# Tuning a minibinder against a Phyllobacteriaceae RES domain-containing protein

Target, the RES domain-containing protein: MRLWRISSYADLSGAGGMVSAGRWHVMGTPIVYCADHPATALLEILVHVDAEDLPQTYQLLEIEVPDGVTVASLELSDDWKHDTATTQRLGTDFIATAKHAVMEVPCVIVPFTRNYLFNPDLLARDGIHIVEVTTHPIDTRLLG

Starting binder: MDPRRRKANVDGEEVDVEMLEPLPQGPKWTYFLARVRDKDGNEREGRVLVSAKGILVSILPRR

Structure prediction before any mutation:
């Protein structure tokens, strides 16, 4: 399975989760968020950043999850988008339990897509790695 | 590896980034002041923008 992440750092260390919170983790949780398509990864960056704060290009990480890796999933209530305390607990528990390297979660902004959470401590065990790093211009027509 | 001192790609160039104190604004992103050293040893002011979905490093224009 191929997954995608935008980061100026070419690694899957989860260092960002140590210094920020997200929908699926509390601050201090080493965790990596990936998208199932590079278009989704790009949209997720653009919806939250002021255009004047963006660099001119973005770095795209292409990531391999080998076919034999078990992907965890969640049972979520219909109102999961509005219950960030619960989604943060579920993702933080995924890391603390340290059973699976990868968990599938729904994507908020793009219907019919999935995001994937990585536990950085388990990636080497399961052969999860970056296969290619590329750089692309941010098309200014995307900056409304 | 020091999580506050990392190599990044910014606009096609590999740079050394030192992540400094957080900035007071940005409720959906955590913004950090950064010191950026290019391949020639020149230091520039920059930002590290951290979110769940990705990390961006930018270099501030000179004033």
């Amino acid at each position: 399975m191929r997954l995608w992440r935008i980061s100026s750092y070419a690694d899957l260390s989860g260092a960002g989760g140590m210094v920020s919170a997200g929908r699926w983790h509390v601050m201090g949780t080493p965790i990596v968020y990936c998208a199932d398509h590079p278009a989704t990864a790009l949209l997720e960056i653009l919806v939250h950043v002021d255009a004047e704060d963006l660099p001119q290009t973005y770095q795209l990480l292409e990531i391999e999850v080998p076919d034999g890796v078990t992907v965890a999933s969640l049972e979520l209530s219909d109102d999961w988008k509005h219950d960030t305390a619960t989604t943060q607990r579920l993702g933080t528990d995924f890391i603390a339990t340290a059973k699976h390297a990868v968990m599938e979660v729904p994507c908020v902004i793009v219907p019919f897509t999935r995001n994937y959470l990585f536990n950085p401590d388990l990636l080497a065990r399961d052969g999860i790695h970056i296969v290619e790093v590329t750089t692309h211009p941010i098309d200014t027509r995307l900056l409304g | 590896m020091d999580p506050r001192r990392r190599k990044a790609n910014v606009d096609g160039e590999e740079v050394d980034v030192e992540m400094l104190e957080p900035l007071p604004q940005g409720p959906k992103w955590t913004y950090f002041l950064a010191r950026v050293r290019d391949k020639d040893g020149n230091e520039r002011e920059g930002r590290v923008l951290v979110s769940a979905k990705g990390i961006l490093v930018s270099i501030l224009p000179r004033r």

All structures and binding outcomes here are computed predictions, and none has been measured in an assay.

## 1. Is A52P/I55F predicted to gain affinity?

Prediction: No, it reduces affinity relative to the parent (the best design so far, here the starting binder).

In the binder's loop, P52 rests on target Y33 as alanine did. On the neighboring strand, F55 adds contact with target A15 and G16 but loses its backbone hydrogen bond to target I6. The extra bulk may disturb the pairing between binder and target strands.

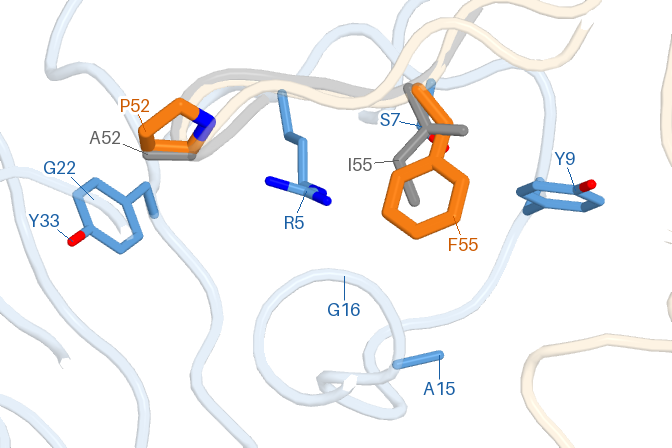
A52P/I55F near target Y9, A15, G16 and Y33, with old side chains in gray, new ones in orange and target residues in blue. Each close-up shows one of several predicted models, with close polar atoms joined by dashes; the description keeps to bonds found in a majority of the models.

## 2. Is W29T/A52M predicted to be the better binder?

Prediction: No, it is worse.

The binder's loop residue W29 lies against target I45, H48 and V49, whereas threonine keeps only the hydrogen bond to the H48 backbone. M52 reaches beyond target Y33 to G22 and R23. Either mutation could be responsible.

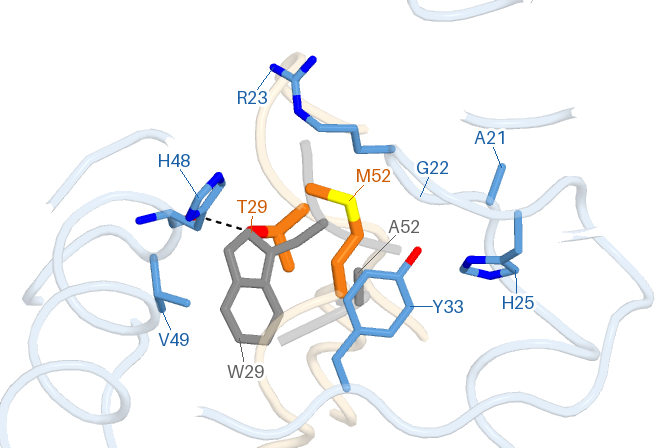
W29T/A52M with target G22, R23, Y33, H48 and V49.

## 3. Following R6K/N9I, how does predicted binding compare with the parent's?

Prediction: The variant binds worse.

Both first-strand mutations preserve their contacts: K6 with target Y9 and D11, and I9 with target S8 and Q59. Elsewhere, new hydrogen bonds appear while binder I55 loses its bond to target I6. The contacts offer no clear explanation.

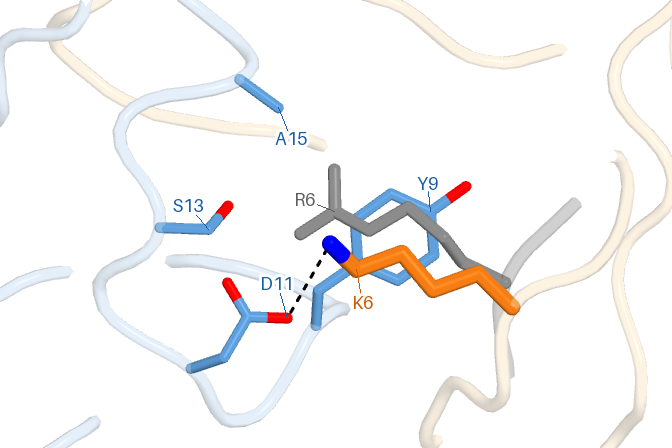
R6K beside target Y9 and D11.

## 4. Does the binder bind better with G54H/I55L?

Prediction: No, worse.

Binder G54, in the last strand, only grazes the target, while histidine presses against target E44 and I45. L55, like phenylalanine earlier, reaches target A15 and G16 and gives up the I6 backbone bond. Crowding along this strand is a plausible cause.

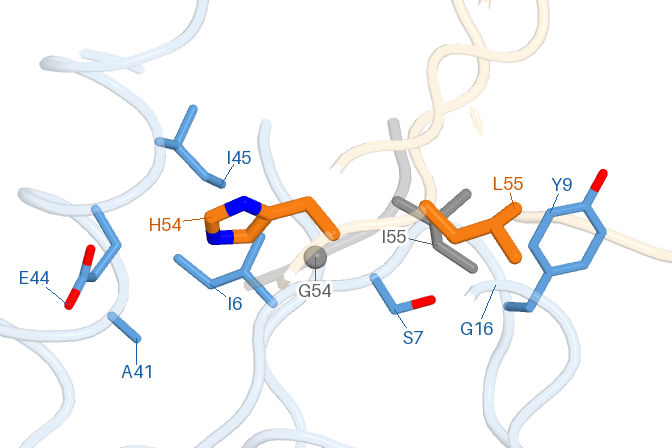
G54H/I55L among target I6, Y9, G16, E44 and I45.

## 5. Can I order N9H/G54D without worrying about losing binding?

Prediction: No, binding likely drops sharply.

Binder H9 adds a hydrogen bond to target T135. D54 puts a negative charge against the hydrophobic target I45, and binder I55 again loses its bond to target I6. Both replacements for G54 coincide with that loss, suggesting there is little room here.

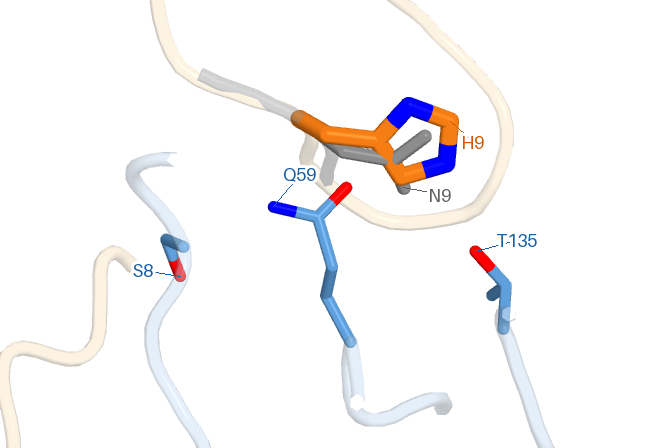
N9H with target S8, Q59 and T135.

## 6. Is P24K/Y31I predicted to gain affinity?

Prediction: Yes, affinity improves, and this variant becomes the parent.

Binder P24, in the third strand, has no lasting target contact. Lysine forms salt bridges with the target's acidic D50, E52 and D53. On the next strand, I31 still touches target D53 but lacks tyrosine's hydrogen bond. Charge matching probably helps, although the two mutations are not tested separately.

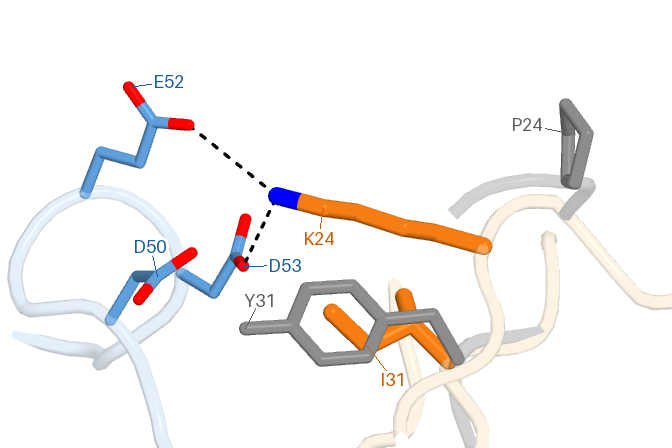
P24K/Y31I facing target D50, E52 and D53, with the old binder overlaid on the new pose.

## 7. Is R6M/I55H/V57N predicted to be the better binder?

Prediction: No, it is far worse.

Binder M6 stays on target Y9 but cannot form arginine's salt bridge to target D11. In the last strand, polar H55 and N57 hardly reach the target, losing both the packing on Y9 and the backbone bonds to I6 and S8. This stretch seems to need hydrophobic side chains.

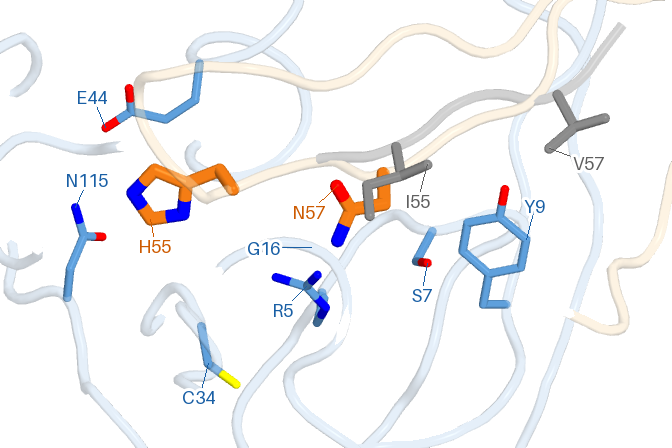
I55H/V57N near target R5, S7 and Y9, with the old binder overlaid on the new pose.

## 8. Following M1T/S51L/A52W, how does predicted binding compare with the parent's?

Prediction: The variant binds much worse.

At the binder's N terminus, T1 loses methionine's contact with target S13 and A15. L51, at a previously unengaged strand position, meets target I45, H48 and V49, while W52 extends to target G22 and R23. The added bulk may keep the binder from seating well.

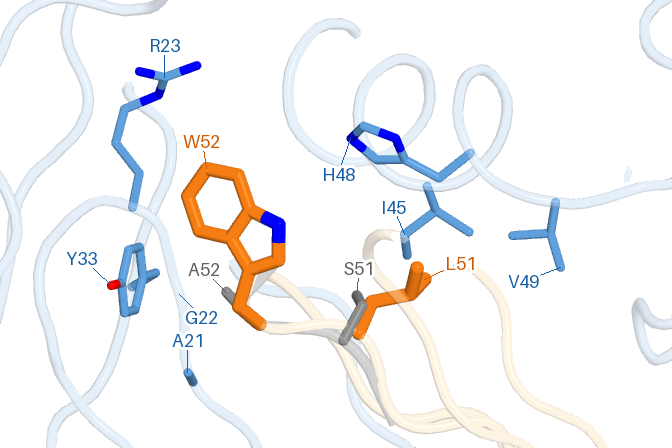
S51L/A52W with target G22, R23, Y33, I45, H48 and V49.

## 9. Does the binder bind better with N9S/W29K/L49W?

Prediction: No, worse.

Binder S9 keeps its hydrogen bonds but no longer packs against target Q59. K29 gives up packing on target H48 and V49, which the strand residue W49 now covers along with target I45. Binder K24 also loses its salt bridge to target D50. No single cause stands out.

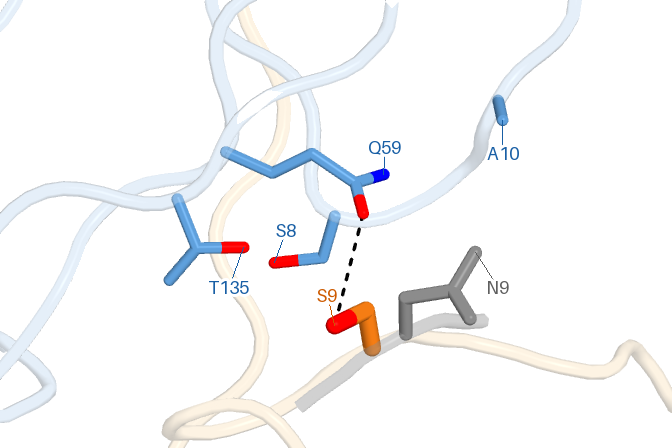
N9S beside target S8 and Q59.

## 10. Can I order A8D/K24Q/K53E without worrying about losing binding?

Prediction: No, binding likely drops steeply.

The complex cannot be modelled reliably, so only the parent offers clues. There, binder A8 sits against target S8 and Y9, K24 pairs with the acidic patch, and loop residue K53 pairs with target E44. All three mutations make the binder more negative, which probably suits this acidic surface poorly.

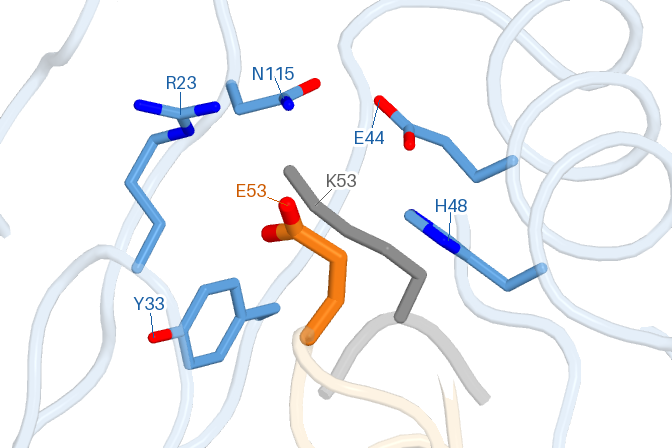
K53E with target Y33 and E44.

## 11. Is W29Q/S51T predicted to gain affinity?

Prediction: Yes, affinity improves, and both mutations carry forward.

Binder Q29 keeps contact with target V49 but lets go of H48, and T51 just brushes target I45 and V49. These sparse contacts do not explain the gain, but they suggest the tryptophan is dispensable.

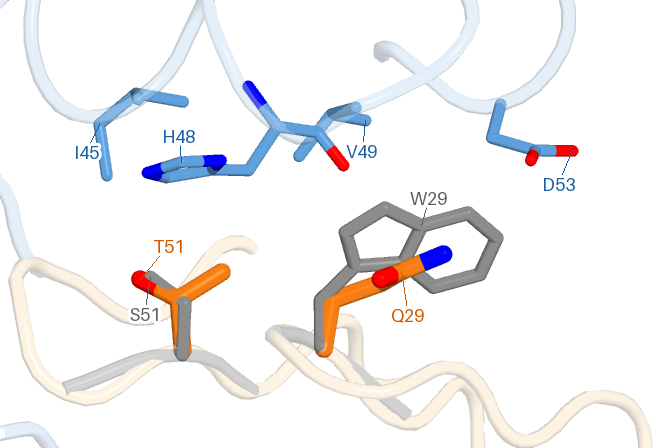
W29Q/S51T near target I45, H48 and V49.

## 12. Is P3W/R6E predicted to be the better binder?

Prediction: No, it is worse.

In the binder's N-terminal loop, W3 retains proline's contacts with target A15 and V19 but loses M18. E6 replaces the salt bridge to target D11 with a pairing of like charges, so repulsion is a likely contributor.

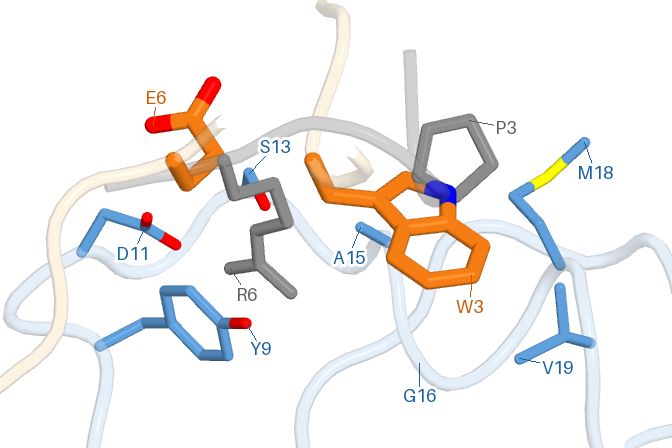
P3W/R6E with target Y9, D11, A15, M18 and V19.

## 13. Following Q29L/K53N/S58K, how does predicted binding compare with the parent's?

Prediction: The variant binds better and becomes the parent.

Binder L29 offers a hydrophobic partner to target V49. N53 still touches target E44, without the salt bridge or the Y33 contact. In the last strand, where serine scarcely reached the target, K58 hydrogen-bonds to the target E52 backbone and lies along L54 and P55. That new anchor may help, though the credit could be shared.

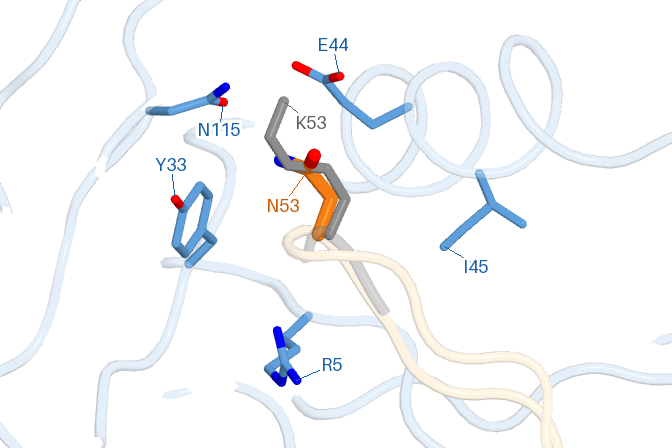
K53N beside target Y33 and E44.

## 14. Does the binder bind better with V50A/A52L?

Prediction: No, worse.

Shrinking the binder's strand residue V50 trims an already faint contact. L52 touches target G22 but loses alanine's packing on target Y33 and its backbone bond to target R5. Every replacement for A52 has fared worse, hinting that small is best, though each came with other mutations.

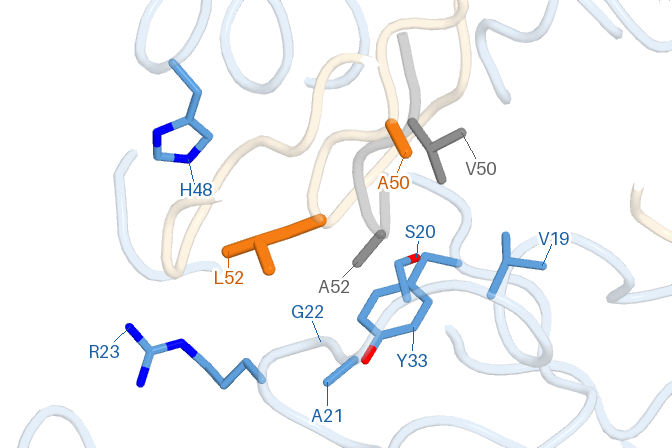
V50A/A52L near target S20, G22 and Y33.

## 15. Can I order D11N/I55V without worrying about losing binding?

Prediction: Yes, binding should hold steady. With no gain, the parent stays.

The binder's loop residue N11 keeps the hydrogen bond to target T57, so the charge appears unnecessary. V55 preserves the Y9 packing and the backbone bonds to target I6 and S8. Valine is beta-branched like isoleucine, a shape that favors strands and may explain why it fits.

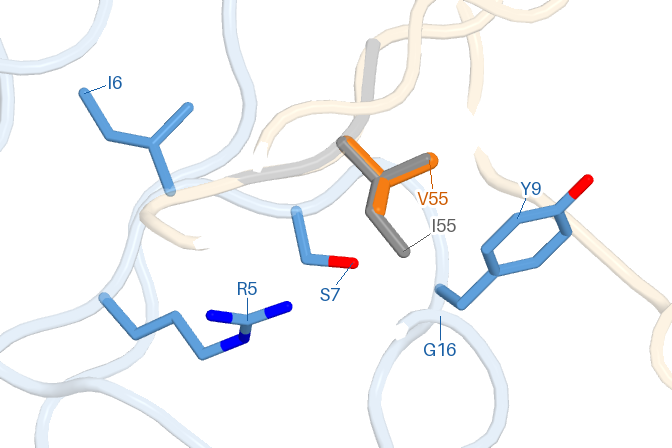
I55V with target I6, S7 and Y9.

## 16. Is A8R/L56F predicted to gain affinity?

Prediction: No, it greatly reduces affinity.

Binder R8 gains a salt bridge to target D11, and F56, in the last strand, trades target Y58 for I6 and I45. Meanwhile, backbone bonds vanish between binder N9 and target S8, and between binder I55 and target I6. The larger side chains may pry the paired strands apart.

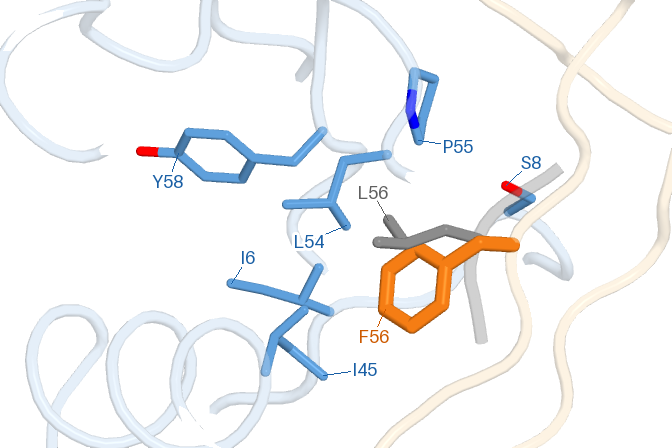
L56F among target I6, I45, P55 and Y58.

## 17. Is P3G/L49I predicted to be the better binder?

Prediction: No, it is comparable, and the parent stays.

Binder G3 loses only a glancing contact with target A15, and I49 shifts from target D53 to V49. Both positions seem to tolerate these modest changes.

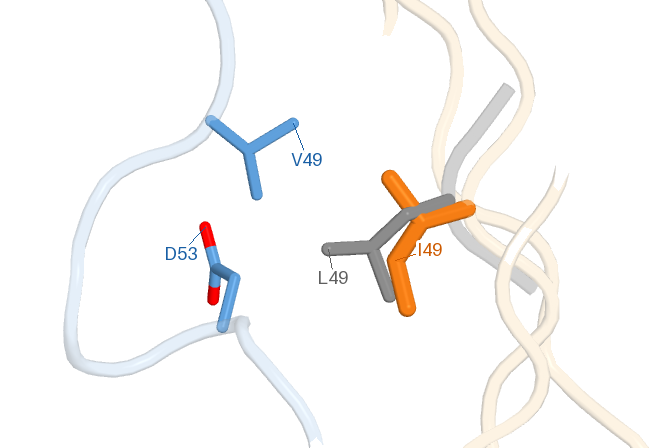
L49I with target V49 and D53.

## The best design and what the target wants

Variant 13 is the best design, predicted to bind far better than the start. It carries P24K/W29L/Y31I/S51T/K53N/S58K, and its interface is modelled with confidence.

Final binder: MDPRRRKANVDGEEVDVEMLEPLKQGPKLTIFLARVRDKDGNEREGRVLVTANGILVKILPRR

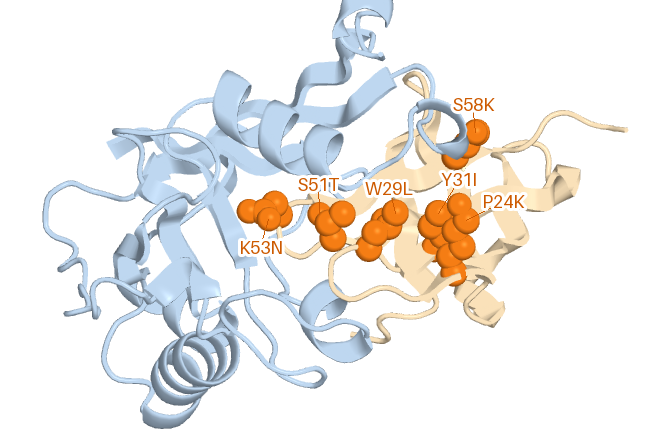
The final complex, with the target in pale blue, the binder in pale orange and side chains that differ from the start as orange spheres.

The predictions favor intact backbone pairing, with binder N9, I55 and V57 bonding to target S8 and I55 also to target I6. Around it, they favor compact side chains on the binder: alanine at 8 and 52, glycine at 54, isoleucine or valine at 55, leucine at 56 and valine at 57.

They also favor positive charge near the target's acidic residues, with binder R6 facing target D11, K24 facing target D53, and K58 reaching the target E52 backbone. Leucine at binder position 29 suits target V49, threonine fits at 51, and neutral asparagine suffices at 53.

The changes to avoid are new acidic residues at binder positions 6, 8, 53 and 54, polar residues at 55 and 57, and bulk at 8, 51, 52 and 54 to 56. Since mutations always came in groups, each of these preferences is an inference.